Interviewer: A binder at this site has to cover greasy patches on helices while accommodating the acidic and basic side chains around them. The target is a DUF732 domain-containing protein from Nocardiaceae, and the binder is a nanobody.

Target: MTTVPPPAPLPPAPPAAGGIDSRSPDRIVADSGERGQRYLAALRVAGIPPTGMDAAEVLYAQGTCEALARGDARSSVLAEFDSVGTAYAQFLPMPADRIAEIYVSTAERTYC

Starting nanobody: QVQLVESGGGLVQPGGSLRLSCAASGFVSYGFTIAWFRQAPGKEREGVSWLRLLTGRTTYVDSVKDRFTISRHNANNTVYLQMNMLKPEDTAIYYCAASTRFFPRPGAEDMDYWGQGTQVTVSS

Computed backbone of the complex, before any changes:
Amino acid sequence: MTTVPPPAPLPPAPPAAGGIDSRSPDRIVADSGERGQRYLAALRVAGIPPTGMDAAEVLYAQGTCEALARGDARSSVLAEFDSVGTAYAQFLPMPADRIAEIYVSTAERTYC
Amino acid sequence: QVQLVESGGGLVQPGGSLRLSCAASGFVSYGFTIAWFRQAPGKEREGVSWLRLLTGRTTYVDSVKDRFTISRHNANNTVYLQMNMLKPEDTAIYYCAASTRFFPRPGAEDMDYWGQGTQVTVSS
């Protein structure tokens, strides 16, 4: 059961002038390459099941790595996952802060 | 391409409520952050509320916490700011903004797109 899903997919956009990115979910996952595949696999090993949200999860990793690289505090990056953690804790046997830690630490280990 | 149009501003007495709308048109990636900023006369533009489309996370500046609620409608790319218990200090032009960064910092400098603004006036 998905209790609080990631933001809904946006409707198809008109063609962007000048290279605005409007990638499909499959293209987002493909663009992440080998490190995206390692990240997704490591999430499953850590207990986050596949829910059809691979594109969103790859973007979580990208956002995590970008924020850490620019010097954001790790606690601030963990807080970005409060809503995701709360949603998943309703159907996973782990608390919301553990879920947030899995997303951030997995990105640190495999994607960043 | 991305256009943001605010509506719902107006004149209201202290303690009243307003709901602002921000309609987004053009391409909006679910990696974006949508935010409300405001600018009072003679002051710098300040952030009010942020919605991370990627994660659904919402945050608020302390002065509006528990009075304002940011939300979105999944079907129509519209973000709302429900403003309750309004005070004269909330008087400002309110702007909708969007960032293409996944986790932008809260300042205006991380926002890429801006609406034209809608006036909110709270006076007795």
């Amino acid at each position: 059961m998905t209790t609080v899903p990631p933001p809904a997919p946006l409707p198809p956009a008109p063609p962007a002038a000048g290279g605005i990115d409007s990638r499909s979910p499959d293209r987002i996952v493909a663009d992440s390459g080998e490190r995206g595949q390692r990240y997704l696999a490591a999430l499953r090993v850590a207990g986050i099941p596949p829910t059809g949200m691979d594109a969103a999860e790859v973007l979580y990793a990208q956002g995590t790595c970008e924020a850490l690289a620019r010097g954001d505090a790790r606690s601030s990056v963990l807080a970005e996952f409060d809503s995701v953690g709360t949603a998943y804790a309703q159907f996973l046997p782990m608390p919301a802060d553990r879920i947030a830690e899995i997303y951030v630490s997995t990105a640190e280990r495999t994607y960043c | 391409q991305v256009q943001l149009v605010e509506s719902g501003g107006g004149l209201v007495q202290p303690g009243g409520s307003l709901r602002l709308s921000c309609a987004a048109s053009g391409f909006v990636s679910y990696g974006f952050t949508i935010a409300w900023f405001r600018q009072a006369p003679g002051k710098e533009r300040e952030g009010v509320s942020w919605l991370r489309l990627l994660t659904g996370r919402t945050t608020y500046v302390d002065s509006v916490k528990d009075r304002f609620t940011i939300s979105r409608h999944n079907a129509n790319n519209t973000v709302y700011l429900q403003m309750n218990m309004l005070k004269p200090e909330d008087t400002a032009i309110y702007y909708c903004a969007a960032s293409t960064r996944f986790f932008p910092r809260p300042g205006a400098e991380d926002m890429d797109y801006w609406g034209q603004g809608t006036q909110v006036t709270v006076s007795s």

What kind of evidence do we have?

Designer: Every structure and outcome here is computed, and no binding has been measured. Numbering runs sequentially along each chain, with no antibody scheme. Each mutant is compared with the baseline, the best design so far.

Interviewer: Take Arg52→Met with Phe103→Trp. In the binder's CDR2, Arg52 forms a salt bridge with target Glu80. In CDR3, Phe103 rests against target Gly63, Glu80 and Phe81, and its backbone hydrogen-bonds to Arg70. How would you describe the impact on binding?

Designer: Strongly negative, by prediction, with no reliable placement for the binder. Methionine cannot form the salt bridge and tryptophan may be too bulky, so either could be responsible.

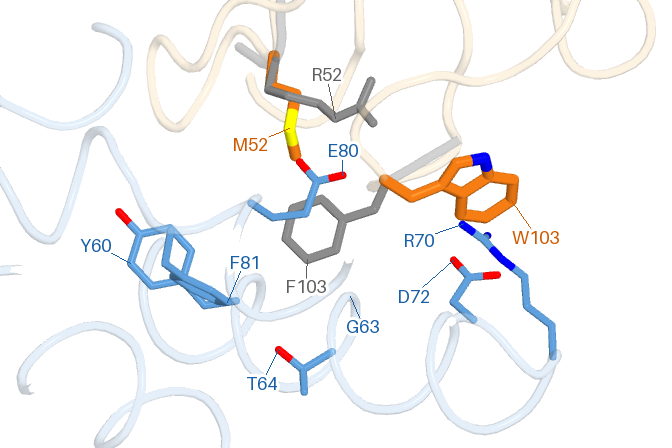
Arg52→Met and Phe103→Trp overlaid on the earlier pose near target Glu80 and Phe81, with old side chains gray, new ones orange and target residues blue. In every panel, a dashed line is a polar contact in that particular model; the description keeps to bonds found in a majority of the models.

Interviewer: Next come Ser29→Leu and Thr55→Ile. Ser29 has no stable contact, while Thr55 touches target Tyr60 and Val84 and hydrogen-bonds to the Glu80 backbone. Does this mutant bind more tightly?

Designer: No, predicted binding is weaker. Leu29 finds no lasting partner. Ile55 adds target Phe81 and a backbone hydrogen bond to Ser83, but loses the bond to Glu80. The binder shifts, its Phe102 trading target Gln62 for Tyr60, so the added packing may come at the expense of overall fit.

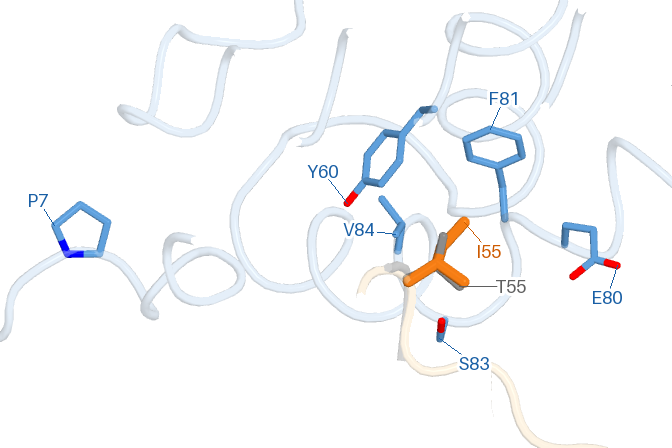
Thr55→Ile beside target Tyr60, Phe81, Ser83 and Val84.

Interviewer: Tyr30, in CDR1, lies against target Ala56 and Leu59, and Leu54 against Leu59 and Tyr60. Tell me whether Tyr30→Phe with Leu54→Met gains or loses affinity.

Designer: It is expected to lose affinity, and its pose is uncertain. Both replacements stay hydrophobic, so shape or the missing hydroxyl may matter, but I cannot separate them.

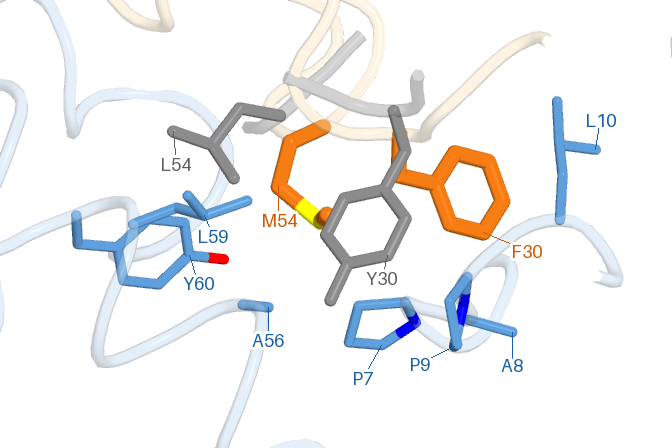
Tyr30→Phe and Leu54→Met near target Ala56, Leu59 and Tyr60.

Interviewer: What is the effect of Thr55→Ser with Arg105→Glu?

Designer: Thr55 sits on target Tyr60 and Val84. Arg105 lies against target Arg70 despite their like charges, hydrogen-bonds to its backbone and pairs with Asp72. The predicted effect is strongly negative, with no dependable pose. Serine gives up a packing methyl group, and glutamate could repel Asp72.

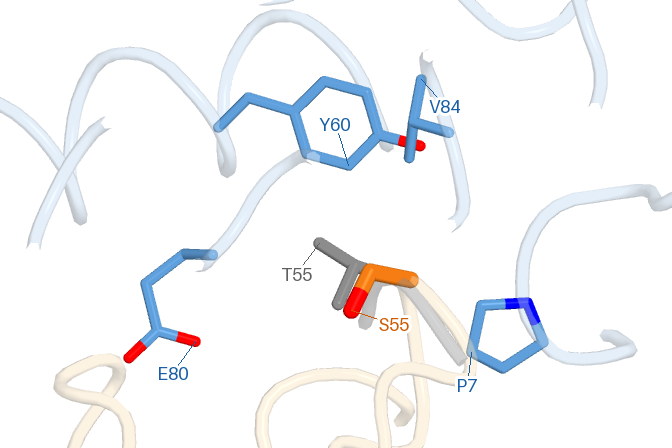
Thr55→Ser superimposed on the earlier pose, with target Tyr60, Glu80 and Val84.

Interviewer: The binder's Arg101 is also close to target Arg70, which Pro104 only grazes. Does Arg101→Tyr with Pro104→Ser tighten binding?

Designer: No, computed binding is far weaker, and the binder finds no clear position. Tyrosine may fit poorly, or proline may be needed to shape CDR3.

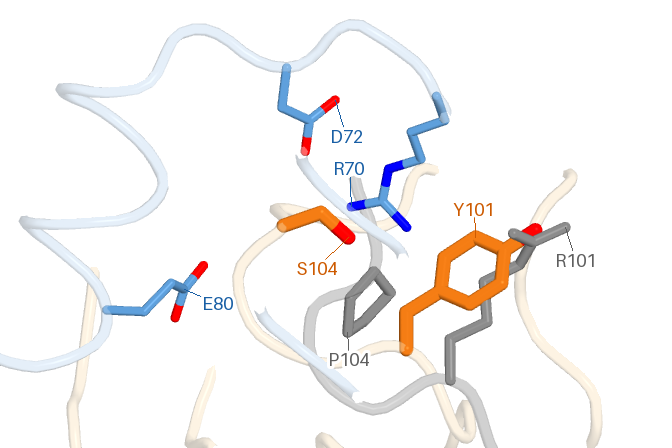
Arg101→Tyr and Pro104→Ser on the earlier pose, near target Arg70, Asp72 and Glu80.

Interviewer: Arg57 lies along target Ala79 and Glu80, bonding to the backbone of the first and forming a salt bridge with the second. Does Arg57→Lys gain or lose affinity when paired with Phe103→Gln, at the Gly63 and Phe81 contact?

Designer: It loses a great deal in the prediction, leaving no trustworthy pose. Lysine keeps the charge but has fewer hydrogen-bonding options, and glutamine removes the ring. Both could contribute.

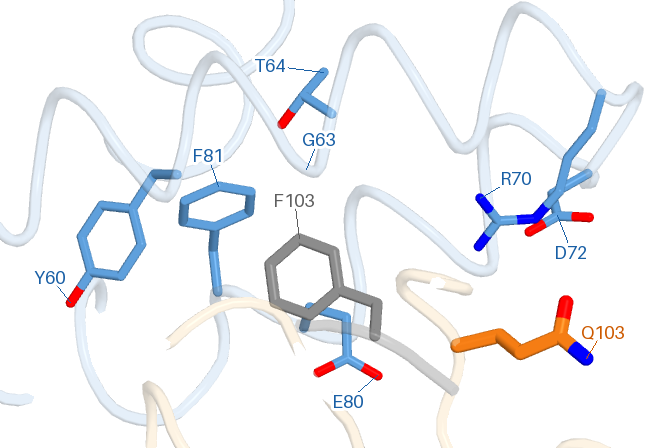
Phe103→Gln among target Tyr60, Gly63, Glu80 and Phe81.

Interviewer: How would you describe Phe103→His alone, at that same contact?

Designer: Most likely very negative, again without a settled pose. This isolates the position. Histidine is smaller and more polar, so I infer that the patch by target Gly63 and Phe81 favors a nonpolar ring.

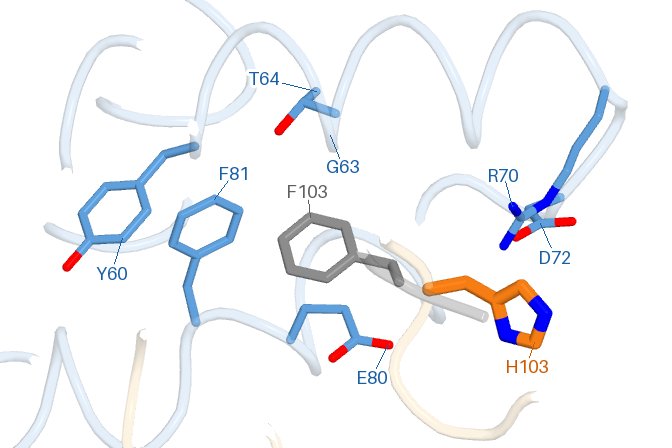
Phe103→His overlaid on the earlier pose, by target Gly63, Glu80 and Phe81.

Interviewer: Leu54 covers target Leu59 and Tyr60. Is binding tighter with Leu54→Thr?

Designer: No, it is modelled as weaker. Thr54 only brushes Tyr60, the binder moves, and its Phe102 loses target Gln62. Threonine is probably too short and polar to cover this patch.

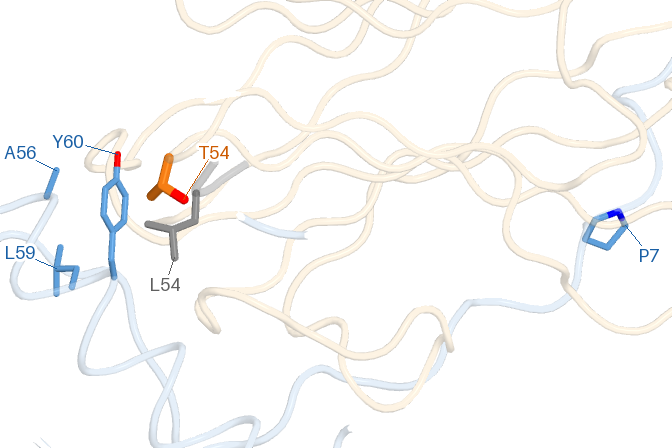
Leu54→Thr near target Ala56, Leu59 and Tyr60.

Interviewer: Now Arg101→Gln with Phe102→Pro. Arg101 faces the like charge of target Arg70, and Phe102 spreads over Leu59, Gln62, Gly63 and Glu66. Is affinity gained or lost?

Designer: Predicted affinity rises, and both replacements enter the baseline. Gln101 hydrogen-bonds to Arg70, while Pro102 touches only Gly63. The pose shifts, and Thr55 loses its bond to the target's Glu80 backbone. Exchanging repulsion for a hydrogen bond could help, as could stiffening the loop, but neither is tested alone.

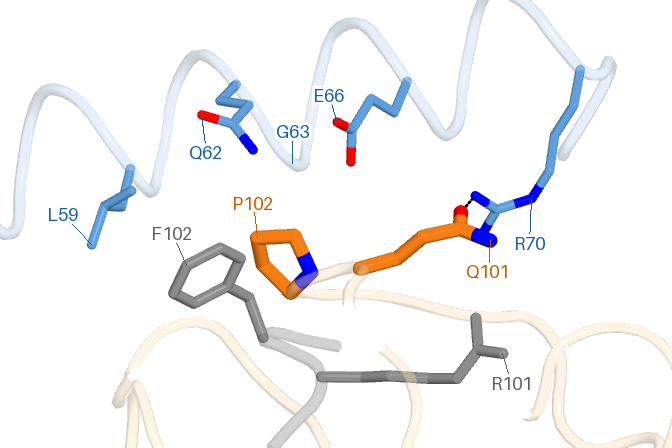
Arg101→Gln and Phe102→Pro with target Leu59, Gly63, Glu66 and Arg70.

Interviewer: Gly31, in CDR1, makes only glancing contact with target Leu59. What impact does Gly31→Ile have?

Designer: A large negative one is predicted, with no credible pose. In this loop as it stands, a branched side chain may lack room or disturb a backbone shape that glycine allows.

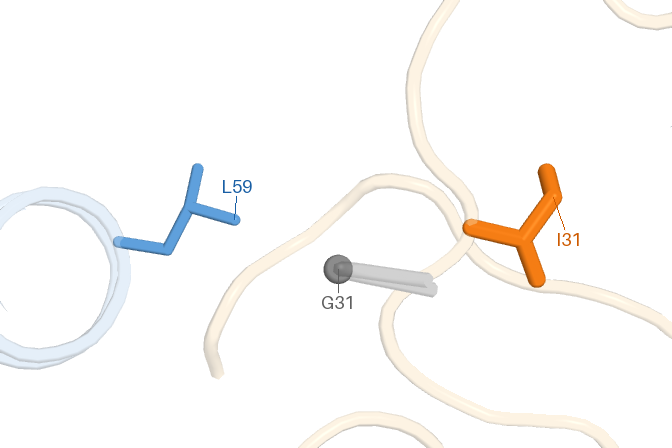
Gly31→Ile superimposed on the earlier pose, beside target Leu59.

Interviewer: Gly26 skims target Gly19 and Ile20, and Arg105 still lies against Arg70. Does Gly26→Phe with Arg105→Asp bind more tightly?

Designer: No, much weaker binding is expected, and the placement is unresolved. Phenylalanine could distort CDR1, or aspartate could be repelled by nearby target acids. Both mutants with an acid at 105 fare badly, though each carries another replacement.

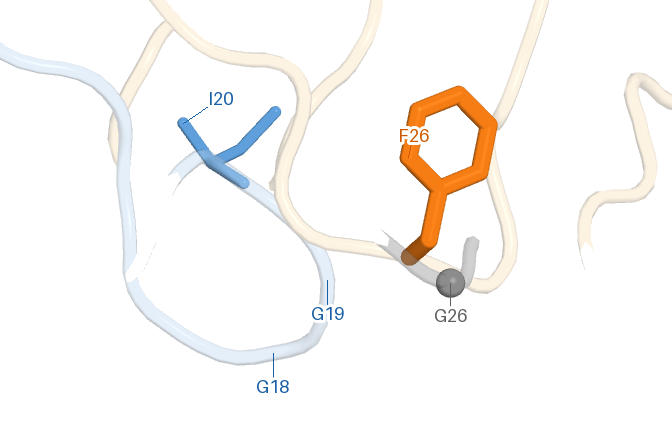
Gly26→Phe on the earlier pose, near target Gly18, Gly19 and Ile20.

Interviewer: Ser29 now touches and hydrogen-bonds to target Asp21. Tell me which way affinity goes with Ser29→Tyr.

Designer: Neither way: predicted affinity is about the same, so serine stays. Tyr29 holds no lasting contact, but the binder shifts, bringing its Val2 onto target Ile20 and its Tyr30 onto Ala56. Those gains may offset the lost bond.

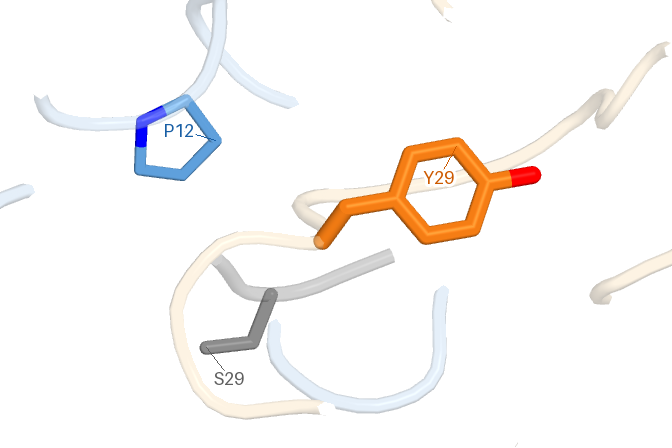
Ser29→Tyr near target Pro12, with the old binder overlaid on the new pose.

Interviewer: Gly31 still just reaches target Leu59, and Phe103 rests on Gly63, Glu80 and Phe81. How would you describe Gly31→Ala with Phe103→Trp?

Designer: Strongly negative in the model, with no convincing pose. Both positions get larger, so crowding is plausible at either.

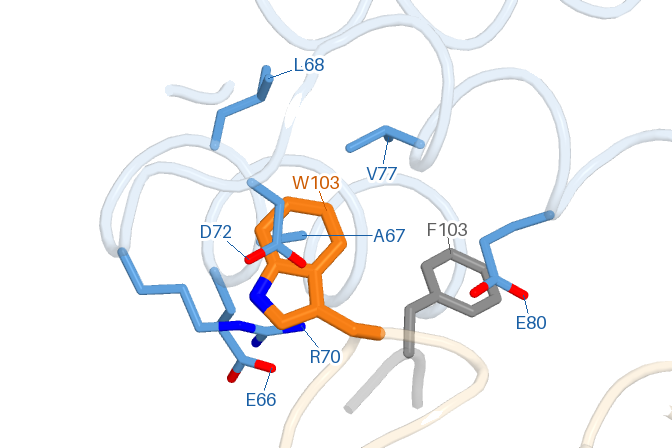
Phe103→Trp overlaid on the earlier pose, near target Ala67, Arg70 and Glu80.

Interviewer: Val28 lightly contacts target Gly19, Ile20 and Asp21, while Phe32 has no regular partner. Does Val28→Pro with Phe32→Tyr bind more tightly?

Designer: Yes, by prediction, and the pair joins the baseline. In a shifted pose, Pro28 grazes Asp21 and Tyr32 settles against target Leu59. Proline may organize CDR1 while tyrosine adds contact, though their shares are unknown.

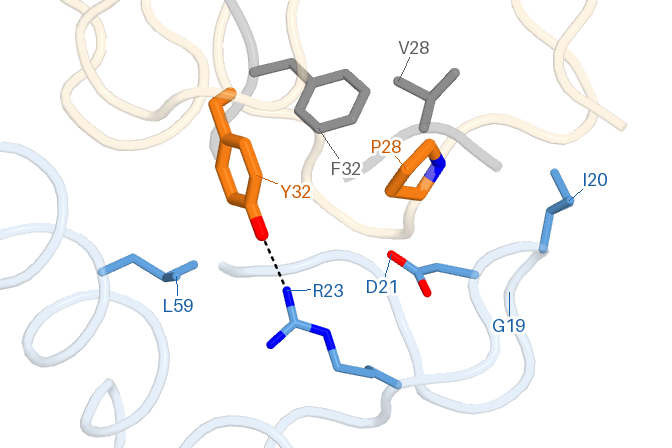
Val28→Pro and Phe32→Tyr with target Gly19, Ile20, Asp21, Arg23 and Leu59.

Interviewer: Leu54 now contacts target Ala56, Leu59 and Tyr60, with a backbone hydrogen bond to Tyr60. Does Leu54→Arg gain or lose affinity?

Designer: The computed loss is large. Arg54 still reaches Leu59 and Tyr60, but Ala56 and the hydrogen bond are gone, and as the binder moves, its Phe103 loses Tyr60. As with threonine, a polar group seems ill suited to this hydrophobic patch.

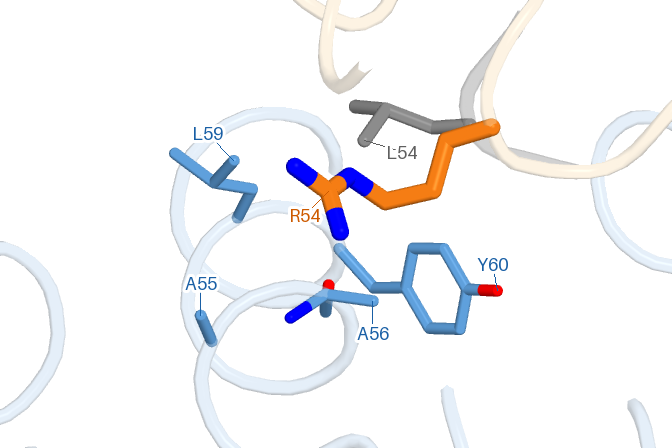
Leu54→Arg by target Ala56, Leu59 and Tyr60, with the old binder overlaid on the new pose.

Interviewer: Tyr30 leans on target Ile28 and Leu59. What is the impact of Tyr30→Asn?

Designer: Positive, most likely, and Asn30 is carried forward. It only brushes target Ile20 and Asp21, but the pose changes and the binder's Gly31 gains a backbone-to-backbone hydrogen bond with Ile20. Removing the ring may let CDR1 lie closer to that target loop.

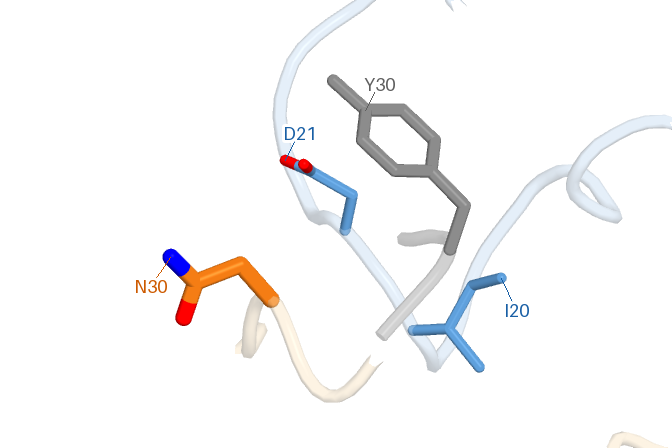
Tyr30→Asn near target Ile20 and Asp21, with the old binder overlaid on the new pose.

Interviewer: With Gly31 making that backbone bond, does Gly31→Ile give tighter binding than the baseline?

Designer: Yes, it is predicted to, and it becomes the baseline. Ile31 keeps the bond, while the binder's Leu53 gains contact with target Gly19, and its framework Asn77 with Ile20. This same replacement fared badly before positions 28, 30 and 32 changed. I infer that the remodelled loop accommodates isoleucine, which may steady its backbone.

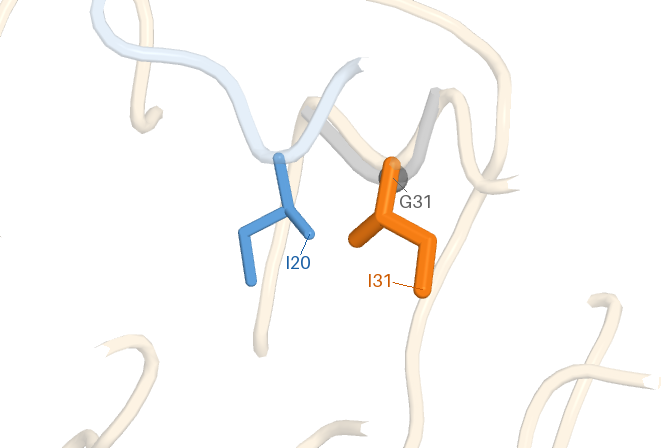
Gly31→Ile beside target Ile20.

Interviewer: Tyr32 now lies against target Gly19, Asp21 and Leu59 and hydrogen-bonds to Asp21 and Arg23. Is affinity gained or lost with Tyr32→Val?

Designer: Much is lost in the prediction. Val32 keeps no regular contact, and the binder shifts. Its Asn30 picks up target Asp21, but Asn30 and Ile31 lose their backbone bonds to Ile20, and Leu53 leaves Gly19. Tyrosine's ring and hydroxyl apparently hold this whole arrangement together.

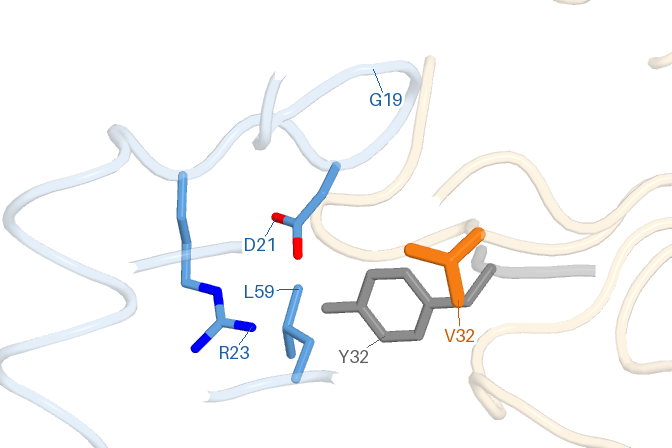
Tyr32→Val with target Gly19, Asp21, Arg23 and Leu59.

Interviewer: Which design comes out best overall?

Designer: The one carrying Val28→Pro, Tyr30→Asn, Gly31→Ile, Phe32→Tyr, Arg101→Gln and Phe102→Pro. It is predicted to bind far better than the starting nanobody, with a confidently modelled interface.

Its sequence is: QVQLVESGGGLVQPGGSLRLSCAASGFPSNIYTIAWFRQAPGKEREGVSWLRLLTGRTTYVDSVKDRFTISRHNANNTVYLQMNMLKPEDTAIYYCAASTQPFPRPGAEDMDYWGQGTQVTVSS

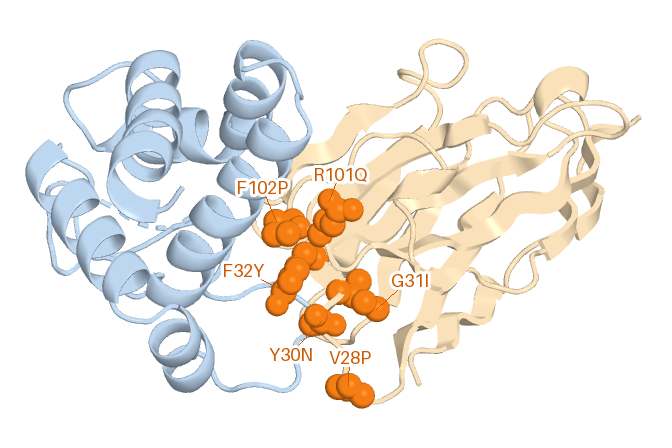
The final complex, with the target pale blue, the binder pale orange and side chains that differ from the start as orange spheres.

Interviewer: What does this target want from a binder?

Designer: On the helices, the predictions favor leucine at binder position 54, against target Leu59 and Tyr60, and phenylalanine at 103, by Gly63 and Phe81. Thr55 covers target Tyr60 and Val84. Binder Arg52 and Arg57 pair with target Glu80, and neutral Gln101, beside Pro102, hydrogen-bonds to target Arg70, although these positions were only changed in pairs.

Along the target's loop, they favor a CDR1 whose backbone, from 29 to 31, bonds to Ile20 and Ser22. That goes with a small asparagine at 30 and a tyrosine at 32 that reaches target Asp21, Arg23 and Leu59.

They argue against polar or charged side chains at 54, histidine at 103, valine at 32 and, less certainly, tryptophan at 103 or acids at 105. Isoleucine at 31 is favored only once the surrounding loop has been reshaped.